Researcher: The target is the SUKH-4 immunity protein of a toxin-antitoxin system from Actinomycetes.

Target sequence: MLFDITRSELADIFGESRLTTLPATAFPPSAADTEGARLLRTVGVPADTLWLRELDEERGTLPLVQDVVDVEEFEDASPDAGEWPVIGWLLNAHLALDPRSGKVYAFDADEETAQALHTDVSSLIQVTLRFQRLLEEFTFSSSSSSSSSDDSDEEADFERLERETERIRQETSSVDPLPFQDDETAWTVISEEIAAGQRFEGDSPGGRALHG

Starting minibinder sequence: MSKRELRKLIRELFKRVREAVAAGDEEAIEELFELVEEVRDYIEKHVGDPEFKKEMLEFPEKLFKILRRGQ

Folding the sequences together gives this model.
Amino acid sequence: MLFDITRSELADIFGESRLTTLPATAFPPSAADTEGARLLRTVGVPADTLWLRELDEERGTLPLVQDVVDVEEFEDASPDAGEWPVIGWLLNAHLALDPRSGKVYAFDADEETAQALHTDVSSLIQVTLRFQRLLEEFTFSSSSSSSSSDDSDEEADFERLERETERIRQETSSVDPLPFQDDETAWTVISEEIAAGQRFEGDSPGGRALHG
Amino acid sequence: MSKRELRKLIRELFKRVREAVAAGDEEAIEELFELVEEVRDYIEKHVGDPEFKKEMLEFPEKLFKILRRGQ
Repeated sequence: MLFDITRSELADIFGESRLTTLPATAFPPSAADTEGARLLRTVGVPADTLWLRELDEERGTLPLVQDVVDVEEFEDASPDAGEWPVIGWLLNAHLALDPRSGKVYAFDADEETAQALHTDVSSLIQVTLRFQRLLEEFTFSSSSSSSSSDDSDEEADFERLERETERIRQETSSVDPLPFQDDETAWTVISEEIAAGQRFEGDSPGGRALHG
Repeated sequence: MSKRELRKLIRELFKRVREAVAAGDEEAIEELFELVEEVRDYIEKHVGDPEFKKEMLEFPEKLFKILRRGQ
């Protein structure tokens, strides 16, 4: 796997109670023994991530790509893509695990594109971790000032925020070239939205500073 | 408009609101209040996908809060 991610590392950052995993029975047999499925089963992700798919209560299994999109409309999809488990949803795209390659693909029904977004699931977890930490931990120096004397500190804060998102992009891309491969990937869009101040939750330091 | 176009519009709104508030530009702040209201109304009337609509409706409320800080 590209990134050395452990459950204890995630638990130290987010707390054990915030981590969620998928049960082994969620995966079709073709994917159950993959490293990606193992990571989702054992390491998990924060429960409030942007992408984790909830299981269908009736099925108890992940949907397949063919259940959520019309695979025949996707000219660039692998012939067996319809059978891939859908592990999440990011922006406008379903995230699916290709069991043979271990890659995570983004299936955008509106654009009818199937694009490799991560070389493996460890890359997906790593990028998720980096941005969720940034969103939860970033502080605006303007929020620590009780006076209205310095609007220029807010511009400096946004310059620093942009540098942090750029650092995540560069460090990710040095290991996995896929998440930020072009200007329209889901992660490029999310990175730009964070840099604009868009995705901070109201109970985070950043969210309270921006719109609390 | 498409989902992609709406996301791009909202990103641009966050940039413009941030810039207007930082500059103390009262005229721009008033214009942006009106524009954000129009975008919220558009989302409520024209976005059909319920999960996308729920996500998109969070952003006008955040934009209003930022604009109020500039007043």

Modeller: All structures and outcomes here are computed rather than measured, with each effect judged by comparing predicted interfaces.

Researcher: What does R69Y do, in the binder's third helix?

Modeller: Predicted affinity falls. Binder R69 forms a salt bridge with target E154 and a hydrogen bond to the backbone of target L210. With tyrosine there, the binder has no reliable placement. A rigid aromatic ring may fit this spot poorly, though there are no trustworthy new contacts to confirm that. The starting design remains the running best.

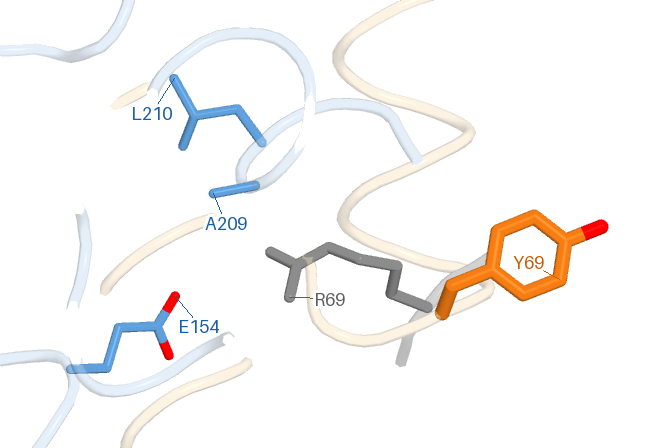
R69Y beside target E154, A209 and L210, with the old side chain in gray, the new one in orange and target residues in blue. Each close-up shows one of several predicted models, with close polar atoms joined by dashes; the text counts only contacts that most of the models share.

Researcher: And I10R, in the first helix?

Modeller: It comes out far behind and is dropped. Binder I10 only grazes target Q198, yet the arginine variant cannot be docked with confidence. So slight a contact hardly explains the loss. Perhaps isoleucine helps the binder's own helices pack, or a long charged side chain has no room here.

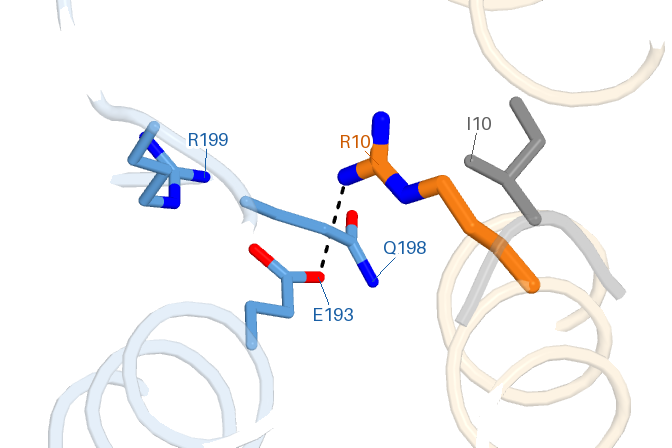
I10R with target E193, Q198 and R199.

Researcher: How does R7K fare, in the same helix?

Modeller: It is predicted to be severely damaging, so arginine stays. Binder R7 lies against target L91 and hydrogen-bonds to target N92, despite the nearby positive charge of target R199. Lysine leaves the binding arrangement uncertain. Since the charge is preserved, the likely requirement is arginine's flat guanidinium group, with its greater reach and its spread of hydrogen-bond donors.

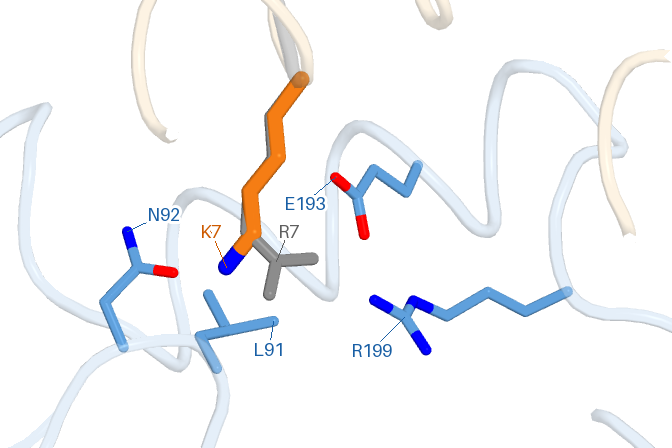
R7K overlaid on the earlier design's pose, with target L91, N92, E193 and R199.

Researcher: What about R69V?

Modeller: Predicted affinity is about the same, and the running best stands. Valine gives up the salt bridge to target E154 and the hydrogen bond to target L210, and just brushes target G212. Meanwhile, binder I66 gains packing against target H211, which may compensate. The arginine's polar contacts therefore look dispensable, suggesting that tyrosine's problem is its own bulk or shape.

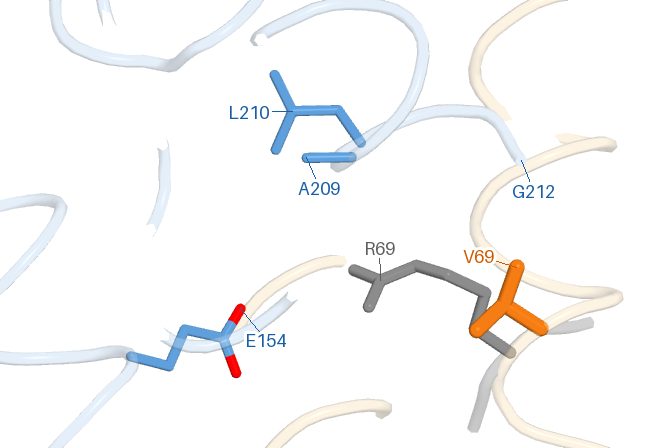
R69V near target E154, A209, L210 and G212.

Researcher: Back in the first helix, what happens with F14R?

Modeller: Predicted affinity falls sharply, and the substitution is discarded. Binder F14 rests on target loop residues G197 and Q198, whereas the variant yields no dependable complex. Glycine leaves its backbone accessible to a flat ring, and a flexible, charged arginine probably covers that surface poorly.

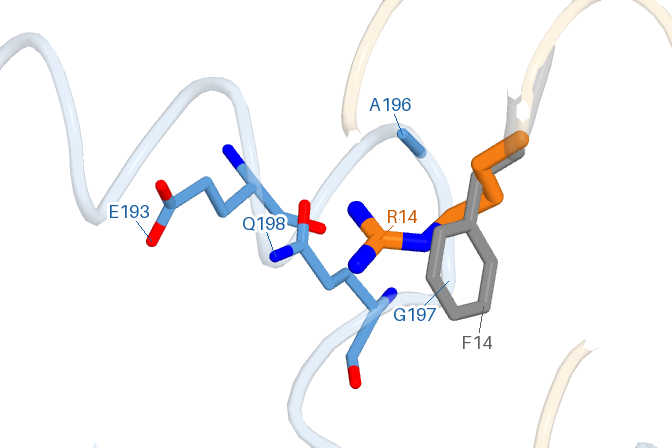
F14R overlaid on the earlier design's pose, with target E193, A196, G197 and Q198.

Researcher: What is the effect of E51V, in the third helix?

Modeller: It is predicted to be tolerated, with no clear gain, so it is not carried forward. Valine, like the glutamate it replaces, makes only glancing contact with target W89. Elsewhere, binder K15 settles against target A196, while binder R69 loses its hydrogen bond to the backbone of target L210. Valine may be too short to make use of the tryptophan's surface.

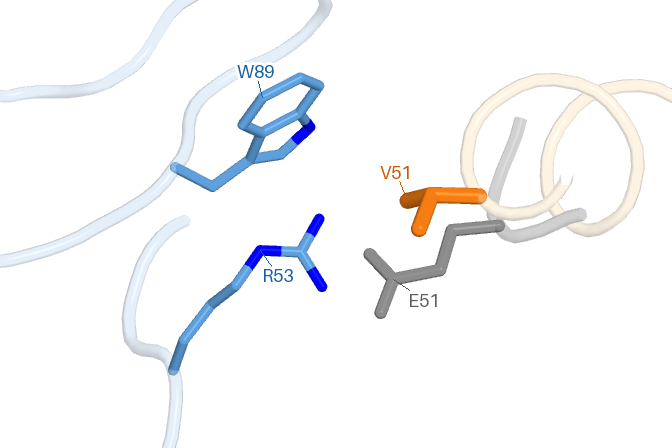
E51V beside target R53 and W89.

Researcher: How does R7W compare with the running best?

Modeller: It comes out far behind and is set aside. The arginine's packing on target L91 and hydrogen bond to target N92 give way to an unresolved interface. Tryptophan is flat and can donate a hydrogen bond, but its bulky ring presumably cannot reproduce the geometry of a guanidinium on a flexible chain.

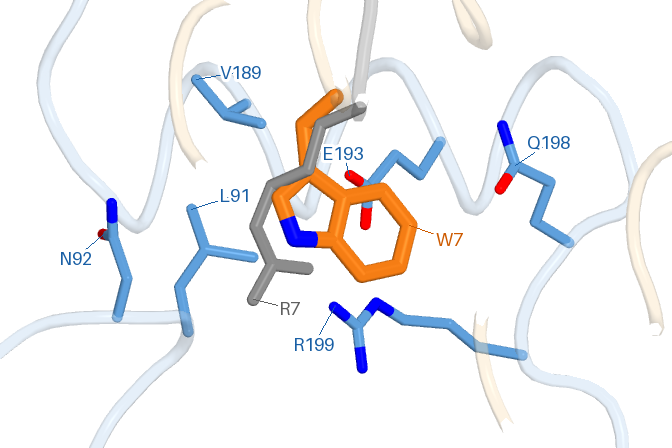
R7W among target L91, N92, V189, E193, Q198 and R199.

Researcher: And R7Y?

Modeller: Predicted affinity falls steeply, so binder R7 is retained. Tyrosine removes the positive charge near target R199 and could in principle pack on target L91, but no credible docking emerges. Any relief from repulsion seems to count for less than arginine's fit against target L91 and N92.

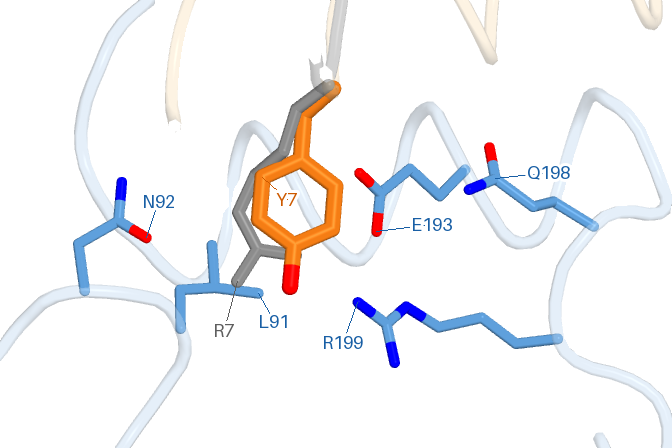
R7Y overlaid on the earlier design's pose, with target L91, N92, E193, Q198 and R199.

Researcher: What does F14E give?

Modeller: A large fall in predicted affinity, leaving the running best unchanged. The ring that covers target G197 and Q198 is gone, and the binder's position becomes uncertain. Glutamate offers less nonpolar surface, and burying its carboxylate against this loop would probably cost favorable interactions with water.

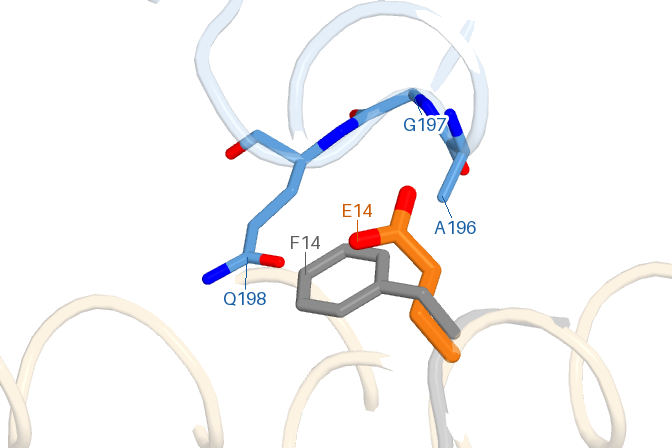
F14E overlaid on the earlier design's pose, with target A196, G197 and Q198.

Researcher: What about E55W, in the third helix?

Modeller: That is predicted to be highly damaging and is not kept. Binder E55 makes a salt bridge with R199 in a target loop. Tryptophan cannot supply that pairing, and the variant has no well-defined bound position. The lost charge is a plausible cause, although this substitution cannot separate it from the added bulk.

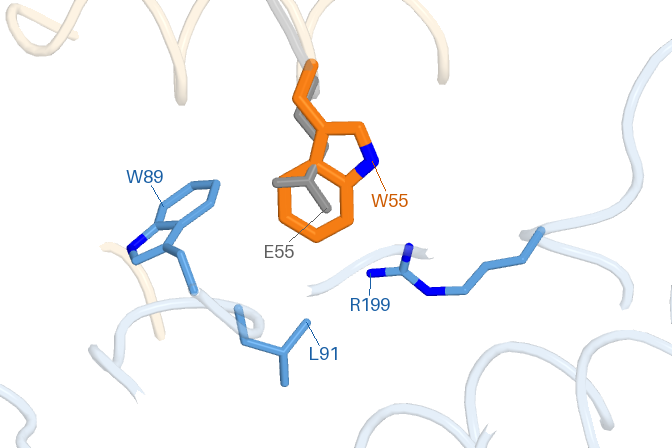
E55W overlaid on the earlier design's pose, with target W89, L91 and R199.

Researcher: How does the F14L variant do?

Modeller: It lands far behind in the prediction, and phenylalanine stays. Leucine is hydrophobic too, yet no reliable interface replaces the one with the ring on target G197 and Q198. This suggests that the site needs more than a nonpolar side chain, and that a branched one cannot stand in for a broad aromatic face.

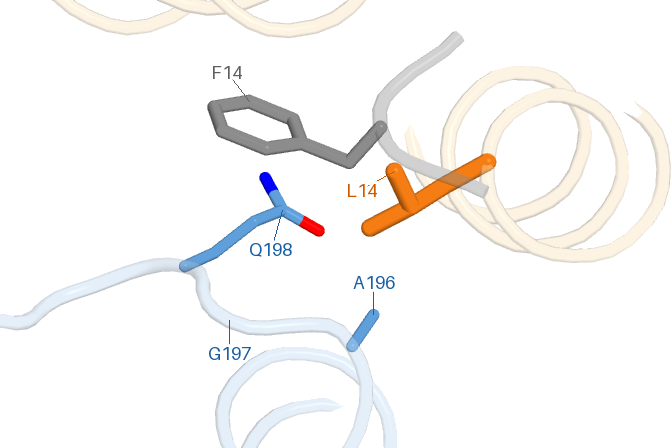
F14L next to target A196, G197 and Q198.

Researcher: And F14N?

Modeller: Predicted affinity falls a long way, so the starting design is still the running best. Asparagine might offer hydrogen bonds to the target loop around G197 and Q198, but the variant finds no convincing placement. As with arginine, glutamate and leucine, the simplest inference is that the ring's packing is missed.

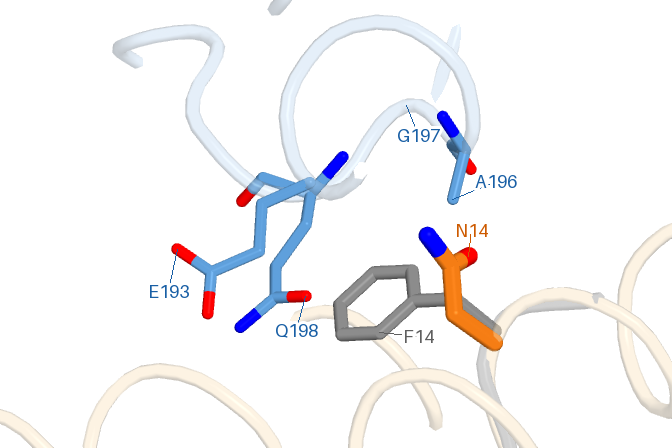
F14N overlaid on the earlier design's pose, with target E193, A196, G197 and Q198.

Researcher: One turn along the first helix, what does R18E do?

Modeller: Predicted affinity rises sharply, and this variant becomes the running best. Both the old arginine and the new glutamate pack against F158 in a target helix. The glutamate also sits near target E154, a like-charge pairing that would normally be unfavorable, so the local contacts do not explain the gain. Elsewhere, binder K62 acquires a salt bridge with target E201. The charge reversal may subtly change how the binder sits, or ease repulsion within its own strongly positive first helix, but both ideas are inferences.

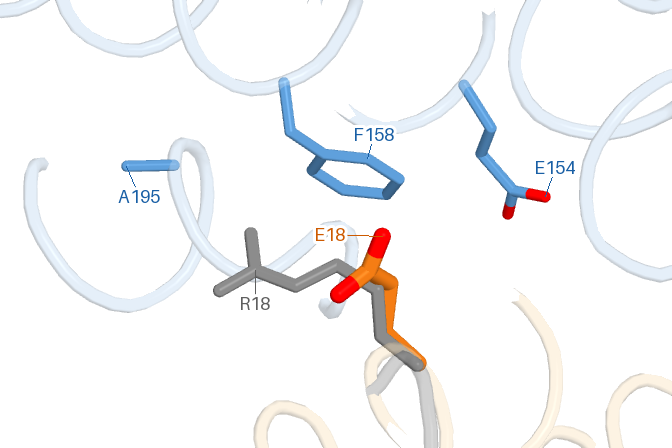
R18E with target E154, F158 and A195.

Researcher: With R18E in place, what happens on adding E51R?

Modeller: It is predicted to be advantageous, making R18E/E51R the running best. In this background, binder E51 has no consistent contact with the target, while R51 packs against W89 in a target strand. Arginine is long and can lie favorably against an aromatic ring, which could explain why it helps where valine, in the starting design, makes little difference. That packing apparently outweighs the proximity of positively charged target R53.

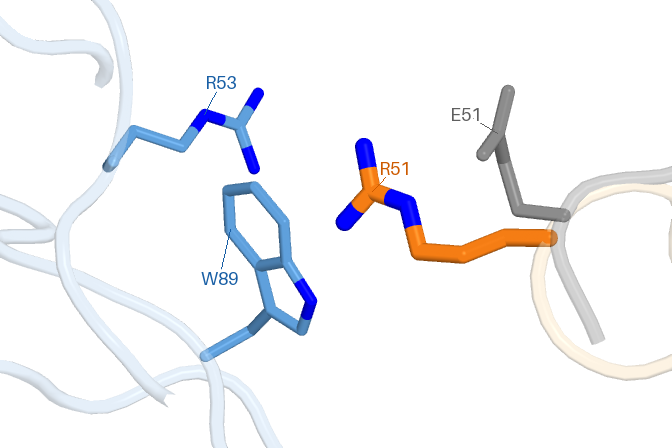
E51R beside target R53 and W89.

Researcher: How does R7K behave in this background?

Modeller: It comes out far behind R18E/E51R and is rejected. Binder R7 still contacts target L91 and hydrogen-bonds to target N92 in the running best, and lysine again leaves the complex poorly defined. The gains at other positions do not appear to relax the need for arginine here.

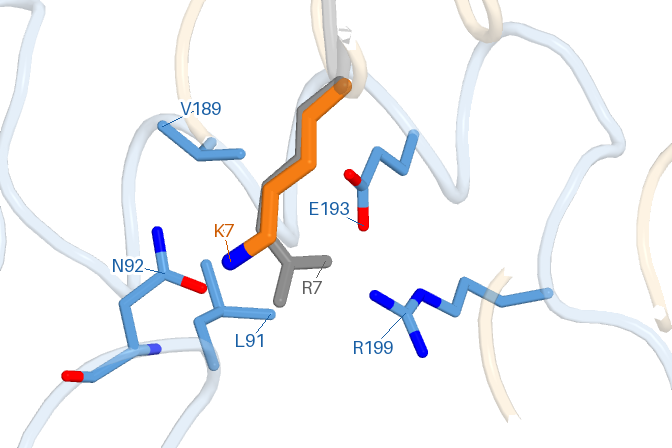
R7K overlaid on the earlier design's pose, with target L91, N92, V189, E193 and R199.

Researcher: What about I66W, in the third helix?

Modeller: The prediction puts it about level, so isoleucine stays. Binder I66 leans on target H211, and tryptophan extends that packing to target F158 and L210. Binder F14 also regains contact with target G197, and binder R69 gains a hydrogen bond to the backbone of target G212. However, binder K15 no longer packs against target A196, and binder K62 and R69 lose their salt bridges to target E201 and E154, respectively. The gains and losses seem to cancel.

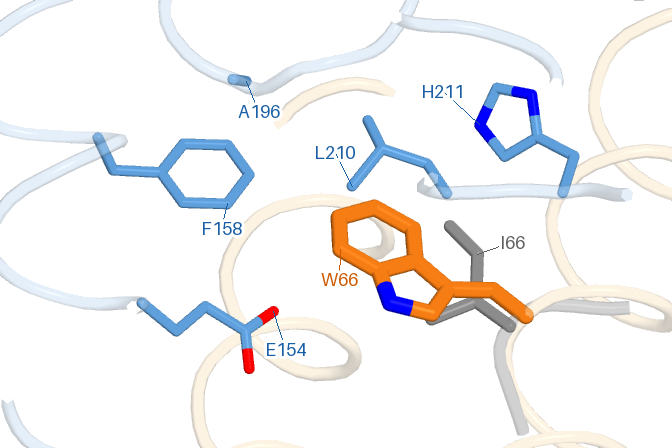
I66W among target E154, F158, A196, L210 and H211.

Researcher: And I66E?

Modeller: Predicted affinity falls heavily, and the substitution is not adopted. Isoleucine's nonpolar contact with target H211 is removed, and the binder can no longer be placed with confidence. Given that tryptophan is tolerated, this position seems to accept extra bulk much more readily than a negative charge.

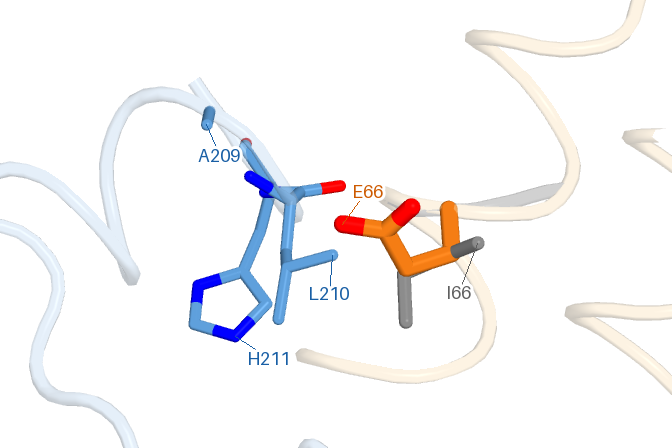
I66E overlaid on the earlier design's pose, with target A209, L210 and H211.

Researcher: Which design is best overall?

Modeller: R18E/E51R, which comes out far ahead of the starting design and has a confidently predicted interface.

Its sequence: MSKRELRKLIRELFKRVEEAVAAGDEEAIEELFELVEEVRDYIEKHVGDPRFKKEMLEFPEKLFKILRRGQ

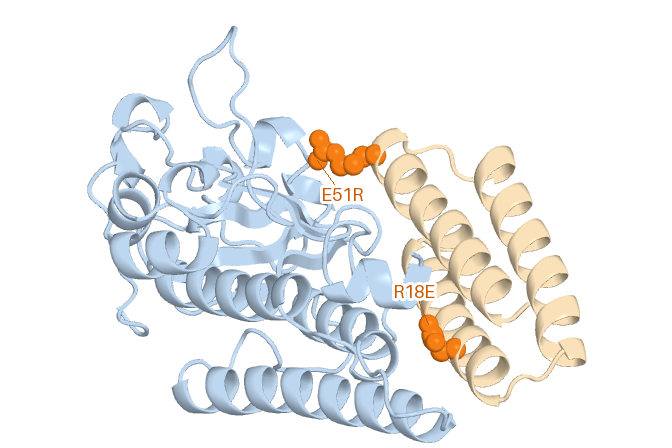
The whole final complex, with the target in pale blue, the binder in pale orange and the R18E/E51R side chains as orange spheres.

Researcher: What does this target want from a binder?

Modeller: In the binder's first helix, the predictions favor arginine at position 7, against target L91 and N92, and phenylalanine at 14, against the target loop around Q198. They also strongly favor glutamate over arginine at 18, beside target F158, though the reason is unclear. In the third helix, they favor arginine at 51 to reach target W89, glutamate at 55 to pair with target R199, and a hydrophobic side chain at 66 against target H211. Binder K3, R4, R11 and K62 add modelled salt bridges to acidic target residues, but no variant tests their importance.

The predictions argue against replacing binder R7 or F14, even with relatives such as lysine or leucine, and against arginine at 10, tryptophan at 55 or glutamate at 66. Position 69 accepts arginine or valine but not tyrosine. A nearby like charge need not rule out a side chain, since the favored binder residues R7, E18 and R51 each have one while packing against a nonpolar or aromatic target residue.